# Swapping side chains on a minibinder for a RelE/StbE toxin

The target was a RelE/StbE replicon stabilization toxin from Alphaproteobacteria, possibly a single domain of it: MKVIFSNVARRGLKRMPVTDRVAIVSKLERFAADGTGDVIKLVGEPRFRLRHGVWRAVFELVDDVYVVRIAHRKDIYR

The starting binder was an 87-residue miniprotein: MKLSKEDKKIVKAAAKEIREDKGGKVPVAIRIKEGNGDDEDNEALYEFTVNKNNLDDVEVEVDDGVFSDKQEERAEKIKEAIIDALR

Predicted complex (target, then binder):
Amino acid sequence: MKVIFSNVARRGLKRMPVTDRVAIVSKLERFAADGTGDVIKLVGEPRFRLRHGVWRAVFELVDDVYVVRIAHRKDIYR
Amino acid sequence: MKLSKEDKKIVKAAAKEIREDKGGKVPVAIRIKEGNGDDEDNEALYEFTVNKNNLDDVEVEVDDGVFSDKQEERAEKIKEAIIDALR
């Protein structure tokens, strides 16, 4: 599986400190490769959230890891 | 505040998913919406951990001030309804 970022997710990455950005992308790539990571399925929908510190990446699994949004846990859907 | 149809579907789905989880402590993430807007209405992720061996032991990972008062009230009602469904 590959990691694909939506436009919304790409804007979220740009707002992160560089070290957090590198780490969350690496964690997403690891999850895509072997399914490991701090990942929880959202109840009642085909989306998942990966946690890195205070940051959350919301993604879908269809063919690949499609990242819908990345944000601070305080702002994930603002 | 009364649970909506969507909230009741979330409660049923969550209870089922928690019962099917093999772990004794089950982390849960729910997307909480405040209104019916067609854009990004004050949505947030409400996260808590259910202890299937002690339903009174619920560990919530939500900071005060992350949710609006309405979102928090709705999230707490959904959480309580999930716990009740597991009893």

The site lay on the target's strands and adjoining loops, where basic residues such as R47, R49, R51, R56 and R73 surrounded the hydrophobic I40, L42, V43 and I76. The binder met it mainly with its own strands. Its A29 hydrogen-bonded to target V43 through the backbone, its L45 rested on L42, R49 and I76, and its E47, E61 and D63 paired with arginines.

All structures and binding outcomes here came from prediction, not measurement. Each trial made one or more swaps in the running best and was compared with it.

## Trial 1: R31A/V58I/D63E

Placed in the starting design, R31A/V58I/D63E shifted predicted binding favorably. On the binder's first strand, R31 had paired with target E45 and leaned on Y77, but it also sat near the like-charged R47. Alanine removed that repulsion, and in the shifted pose binder E43 paired with R47. On the third strand, the longer E63 traded target R73 for R69 and lay against A71. The binder's loop position 58 made no steady contact either way. Better charge matching may explain the gain, though no swap was isolated. This became the running best.

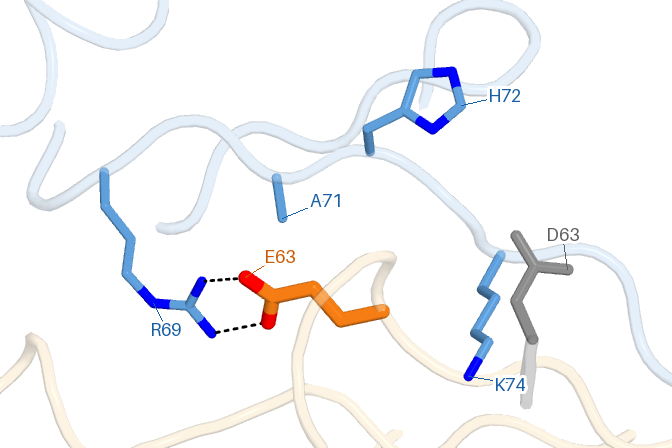
D63E near target R69, A71, H72 and K74, with the old binder laid onto the new pose, the old side chain gray, the new one orange and target residues blue. Here and below, any dashes link polar atoms that lie close in one sampled model; a bond that most other predictions lack is treated as absent in the text.

## Trial 2: G65I

G65I was predicted to lose affinity. This binder loop position only grazed target K74 before and after, although the pose moved. Glycine allows backbone angles that a branched residue resists, so isoleucine may have strained the loop. The swap was dropped.

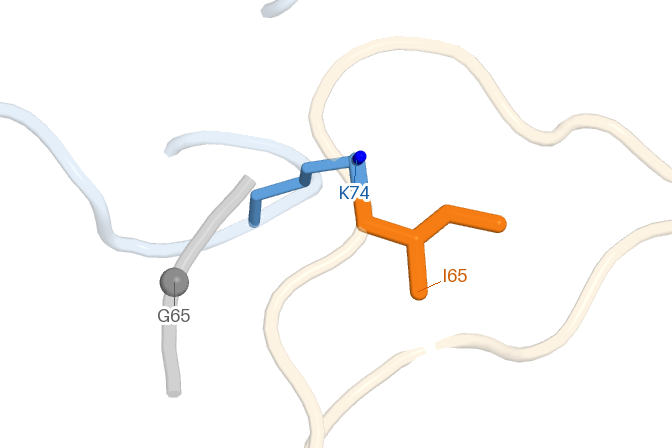
G65I beside target K74, with the old binder laid onto the new pose.

## Trial 3: E76K

With E76K, the binder's modelled engagement was preserved. Neither side chain at this second-helix position held a steady target contact, which may be why reversing the charge mattered little. Binder E59 came to rest on target I76, but the running best stood.

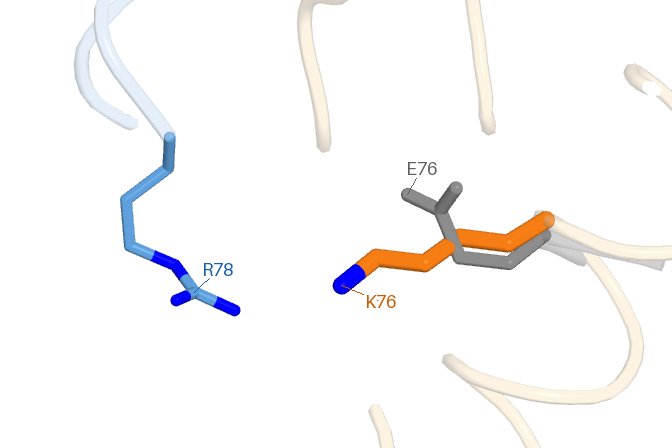
E76K shown with target R78.

## Trial 4: L45V

After L45V, computed affinity stayed put. On the binder's second strand, leucine had nestled against target L42, R56 and V58; the smaller valine met Y77 in a shifted pose. Binder E43 and E47 lost salt bridges to R69 and R56, respectively, while binder D64 picked up R56 and A29 reached L42. The gains and losses apparently balanced, and the swap was not kept.

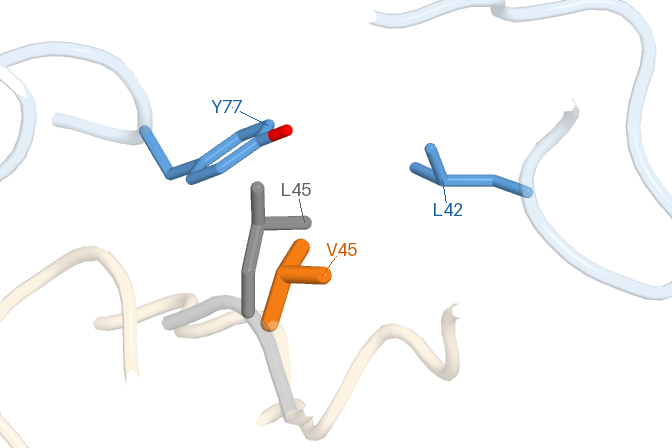
L45V with target L42 and Y77, the old binder laid onto the new pose.

## Trial 5: E47G/V62Y/F67Q/E76D

The sequence containing E47G/V62Y/F67Q/E76D was predicted to bind more loosely. Glycine erased the salt bridges from the binder's second strand to target R49 and R56. On the third strand, Y62 lay on target I76 but lacked the backbone hydrogen bond V62 had made with K74. Either loss could have hurt, whereas binder positions 67 and 76 stayed clear of the target. The set was discarded.

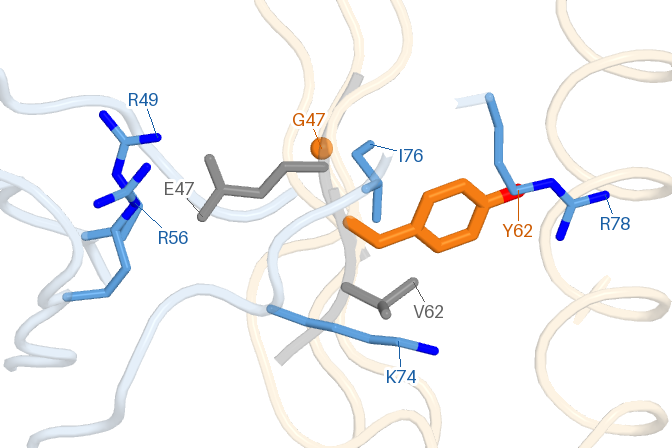
V62Y and E47G among target R49, R56, K74, I76 and R78.

## Trial 6: I10F

I10F moved predicted binding in an unfavorable direction. In the binder's first helix, isoleucine had touched target V43, and phenylalanine reached G44 as well. Binder I30 lost its hold on V43 while V28 gained one, suggesting that the ring disturbed the packing around it. Isoleucine stayed.

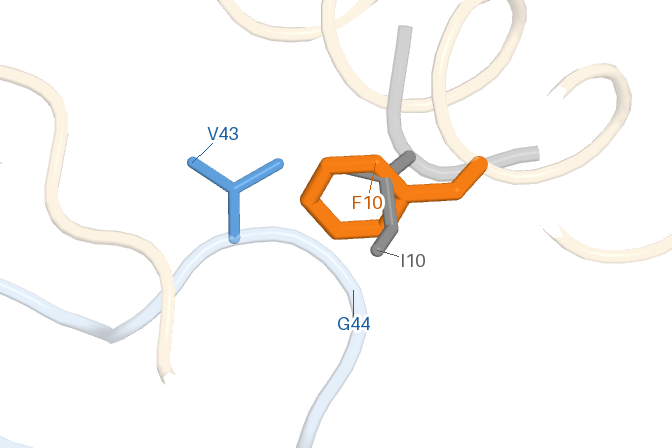
I10F next to target V43 and G44.

## Trial 7: E40D

The computed verdict on E40D was a probable gain in affinity. The glutamate in this binder loop had brushed target V68 and R69, while the shorter aspartate kept the charge but made no steady contact. The contacts did not explain the gain. D40 joined the running best.

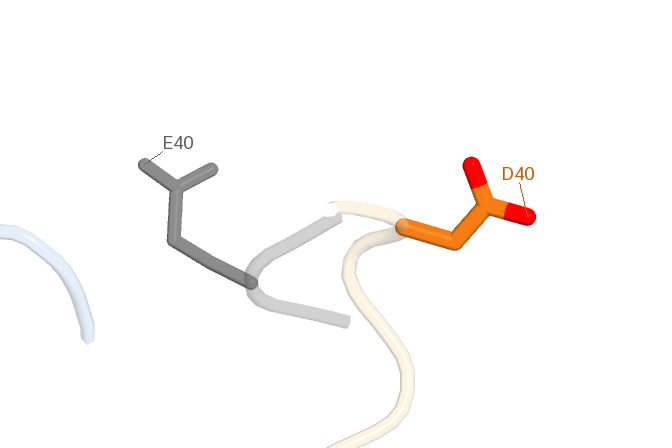
E40D, with the old binder laid onto the new pose and no target residue near enough to draw.

## Trial 8: A29M/E43A/A44E/E76F

Once the binder took on A29M/E43A/A44E/E76F, its predicted engagement was severely impaired, and no reliable complex emerged. Binder A29 had sat against target I40 while bonding to the V43 backbone, so methionine may have crowded that junction. E43A removed the acid that paired with target R47 and R69. Binder A44 had only skimmed R69, and E76 had no steady partner. Blame could not be divided, and all were dropped.

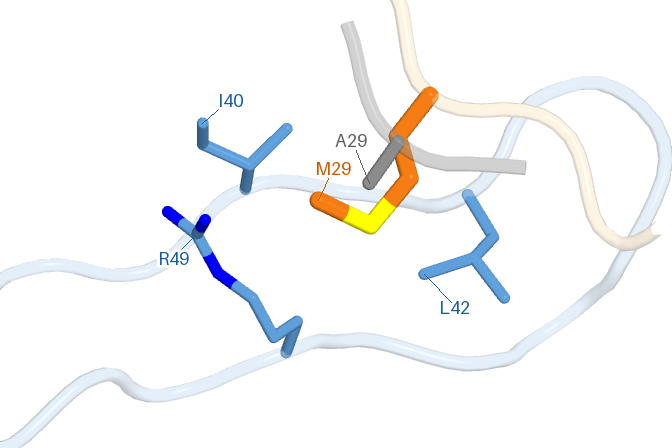
A29M with target I40, L42 and R49.

## Trial 9: E43D/L45V/E47T/E61D

With E43D/L45V/E47T/E61D, modelled affinity fell sharply, again without a trustworthy pose. L45V alone had been neutral, which pointed toward the binder's strand glutamates. E43 had engaged target R47 and R69, E47 had engaged R49 and R56, and E61 had engaged R56. Threonine has no charge, and aspartate may have lacked the reach, but these swaps were not separated. None was kept.

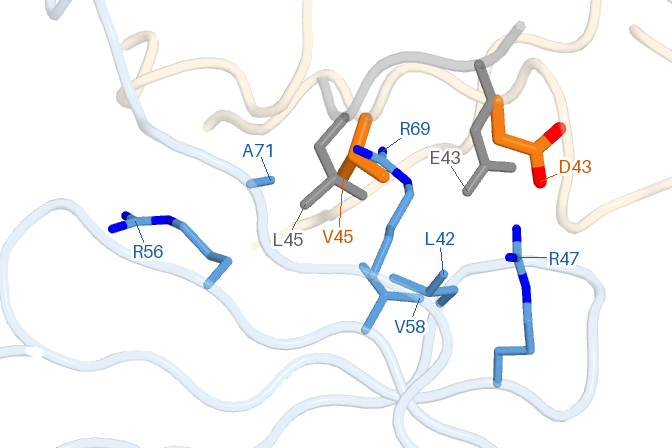
L45V and E43D with target L42, R47, R56, V58, R69 and A71, the variant laid onto the earlier design's pose.

## Trial 10: E72H

The E72H sequence was predicted to hold the target less tightly. Neither residue at this spot in the binder's second helix made steady contact. Elsewhere, binder L45 gained target R49, while binder E61 and D64 slipped off I76 and K74, respectively. Any effect seemed indirect, and the running best was unchanged.

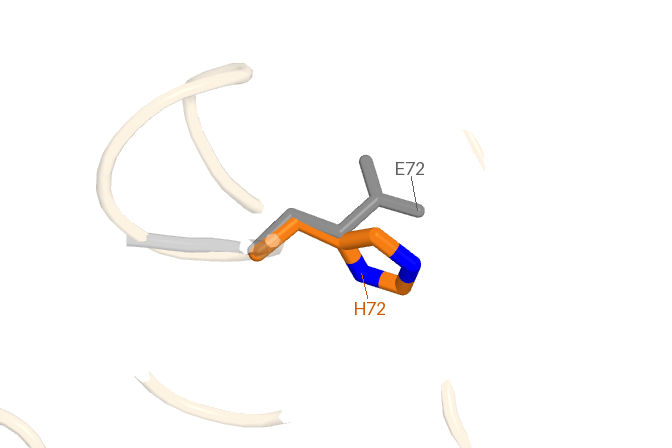
E72H, with the old binder laid onto the new pose and no target residue within drawing range.

## Trial 11: A31K

Putting A31K into the running best shifted predicted binding very unfavorably and left no dependable pose. The binder's alanine had lightly touched target L42, E45 and R47. Lysine restored a long positive side chain near R47, where binder E43 now made a salt bridge. The starting design had accommodated arginine here in a different pose, so crowding or repulsion in the newer arrangement seemed plausible. Alanine stayed.

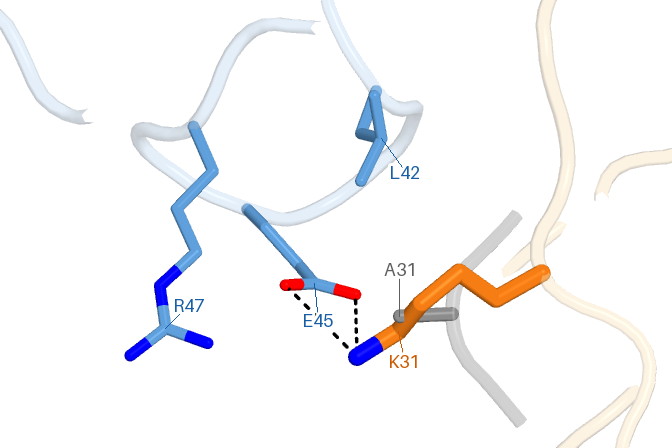
A31K facing target L42, E45 and R47.

## Trial 12: K12E/E17M/Y46F/E72H

K12E/E17M/Y46F/E72H gave a large predicted gain in affinity. In the binder's first helix, E12 made no steady contact, and M17 gave up a salt bridge to target K41 for a light touch on V43. On the second strand, F46 just reached target Y77. Binder H72 now hydrogen-bonded to Y77 and packed against it, binder E76 also settled on Y77, and binder V62 met D75.

A closer grip on this end of the target may have been the benefit. Because E72H alone had scored as a loss, any help from histidine evidently depended on its companions. The whole set entered the running best.

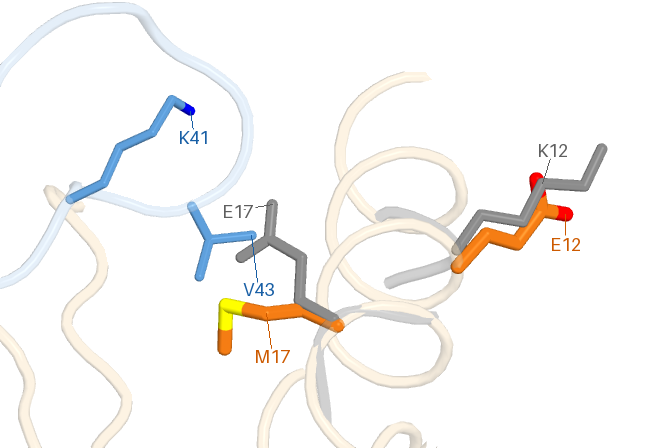
E17M and K12E, shown with target K41 and V43.

## Trial 13: M17Q/D41E/E61R

The binder carrying M17Q/D41E/E61R had greatly weakened engagement in the prediction. Its Q17 grazed target K41 and V43, and its loop residue E41 gained a salt bridge to R11. On the third strand, however, E61 had paired with target R56 and lain against R73, whereas R61 sat close to the like-charged R51. The pose shifted. Charge reversal against so basic a surface was the likeliest culprit, and the set was rejected.

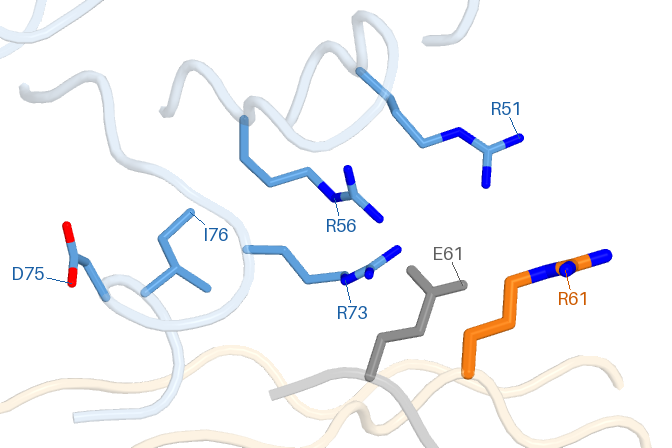
E61R among target R51, R56, R73, D75 and I76.

## Trial 14: D41K

After D41K, computed affinity dropped steeply. Neither residue in this binder loop steadily touched the target, yet binder V60 lost its backbone hydrogen bond and packing with target Y77, and binder E59 left I76. Added positive charge may have been unwelcome, though local contacts could not explain those distant losses. Aspartate was retained.

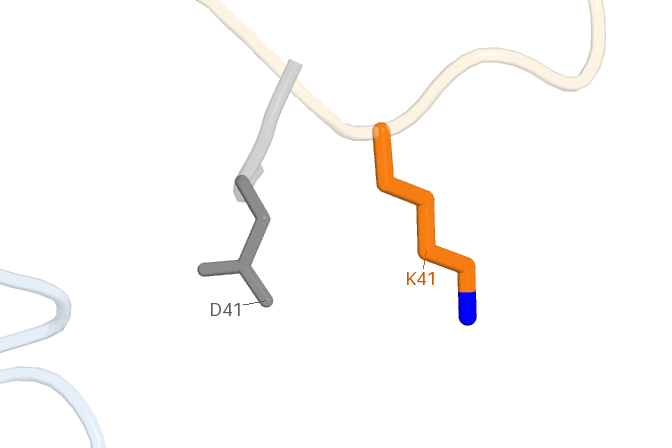
D41K, with the old binder laid onto the new pose and no target residue close enough to show.

## Trial 15: A14G/D40E/E59D

The sequence with A14G/D40E/E59D was predicted to bind about as tightly as before. In the binder's first helix, G14 loosened the contact with target V43, while M17 moved closer to it, perhaps compensating. In the binder's loops, E40 lacked the salt bridge to target R47 that D40 had acquired by this stage, and D59 left I76 to skim Y77 and R78. These losses were tolerated together, but the running best remained.

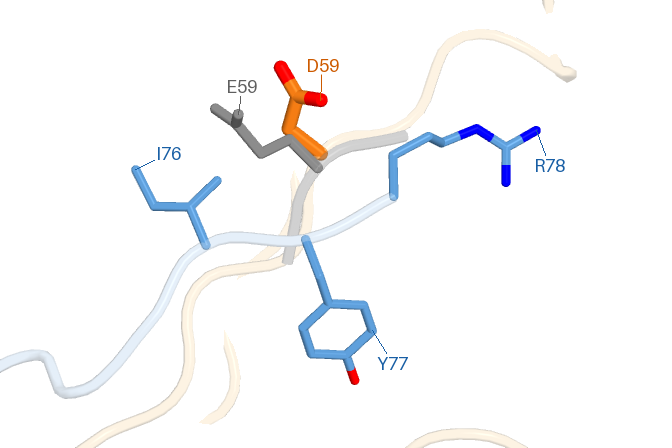
E59D near target I76, Y77 and R78.

## Trial 16: M17E/A29L/V62T

M17E/A29L/V62T turned predicted binding strongly for the worse. Binder E17 regained target K41, and binder L29 kept the backbone bond to V43 while spreading over I40, L42 and R49. But the pose shifted, and binder L45 lost target L42, R56 and V58. Binder T62 also lacked the backbone bonds V62 had made to K74 and D75. Bulk at position 29 may have displaced the strands, although it was not tested alone. These swaps were set aside.

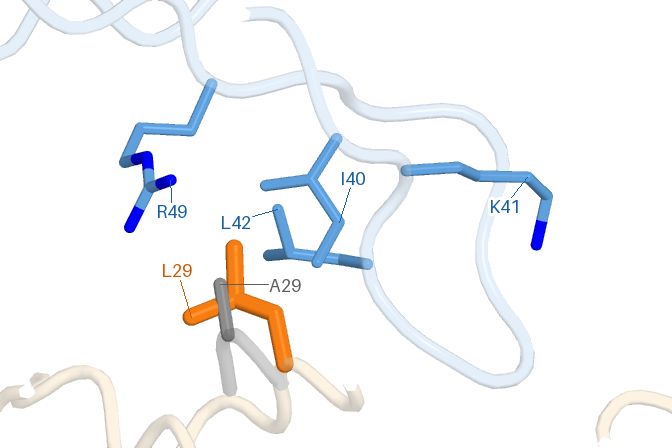
A29L with target I40, K41, L42 and R49.

## Trial 17: D40Y/E43D/L45Y

D40Y/E43D/L45Y amounted to a major loss in predicted affinity, with no credible docking. Y40 removed one binder acid that paired with target R47, and D43 shortened another that served both R47 and R69. Y45 put a large ring where leucine had fitted against target L42, R56 and V58. Lost pairing and crowding could both have contributed, and nothing was carried forward.

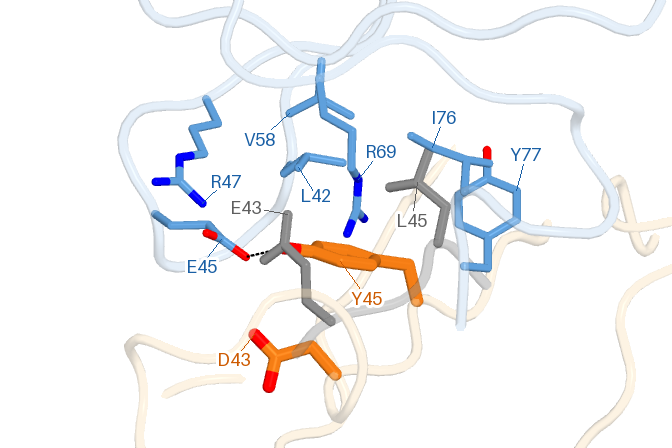
L45Y and E43D with target L42, E45, R47, V58, R69, I76 and Y77.

## Trial 18: M17W

With M17W in the binder's first helix, expected engagement was impaired. Methionine had lightly touched target V43, while tryptophan found no steady contact. The rigid ring may have suited this edge less well, though so small a contact change explained little. Methionine stayed.

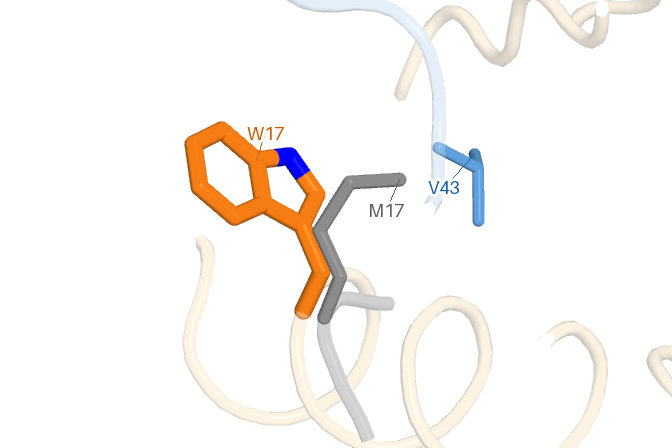
M17W shown with target V43.

## Trial 19: A44P/L45I/E63S/E76K

Under A44P/L45I/E63S/E76K, modelled affinity decreased markedly. Proline, which lacks a backbone NH, may have distorted the binder's second strand, and the neighboring I45 only brushed target L42, V58 and R69. Binder S63 gave up the salt bridge to R69. Binder K76 lost the hydrogen bond and packing that E76 now had with target Y77, so this once neutral swap may have become costly. The set was dropped.

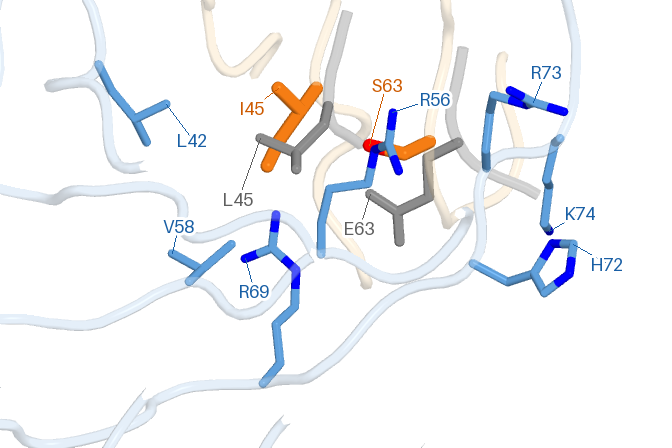
L45I and E63S among target L42, R56, V58, R69, H72, R73 and K74.

## The final design

The best design overall came from trial 12 and carried K12E/E17M/R31A/E40D/Y46F/V58I/D63E/E72H. It was predicted to bind far better than the start, with a confidently modelled interface.

Its sequence was: MKLSKEDKKIVEAAAKMIREDKGGKVPVAIAIKEGNGDDDDNEALFEFTVNKNNLDDIEVEVEDGVFSDKQHERAEKIKEAIIDALR

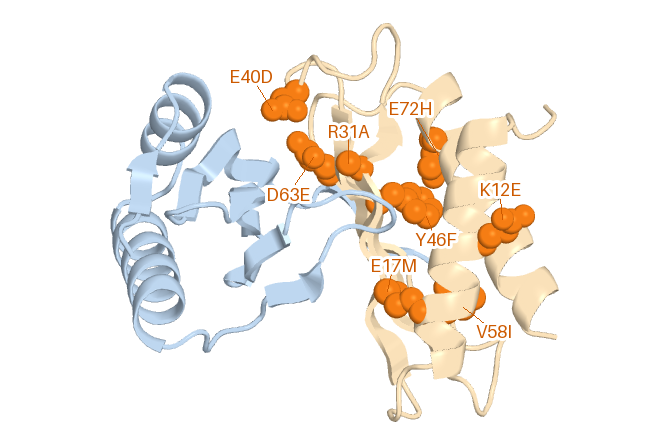
The final complex, with the target pale blue, the binder pale orange and side chains that differ from the start as orange spheres.

## What this target wanted from a binder

The predictions favored acidic side chains facing the target's arginines. Binder E43 paired with R47 and R69, E47 with R49 and R56, E61 with R56, and E63 with R69, supported by the loop residues D40 and D57 at R47 and R78. Sets that shortened or removed the strand glutamates fared poorly, although those swaps were never isolated.

They also favored close backbone pairing. Binder A29 bonded to target V43, while binder V60, V62 and D64 ran along the target segment from H72 to Y77. Modest hydrophobic side chains filled in nearby: alanine at binder positions 29 and 31, leucine or valine at 45, and I10, A14 and I30 around target V43. Binder H72 and E76 held target Y77, but only once the surrounding sequence had changed.

The predictions argued against lysine at binder positions 31 and 41, large rings at 10 and 17, and isoleucine in place of G65. With less certainty, because other swaps came along, they also disfavored arginine at 61, proline at 44, extra bulk at 29 or 45, and replacing V62.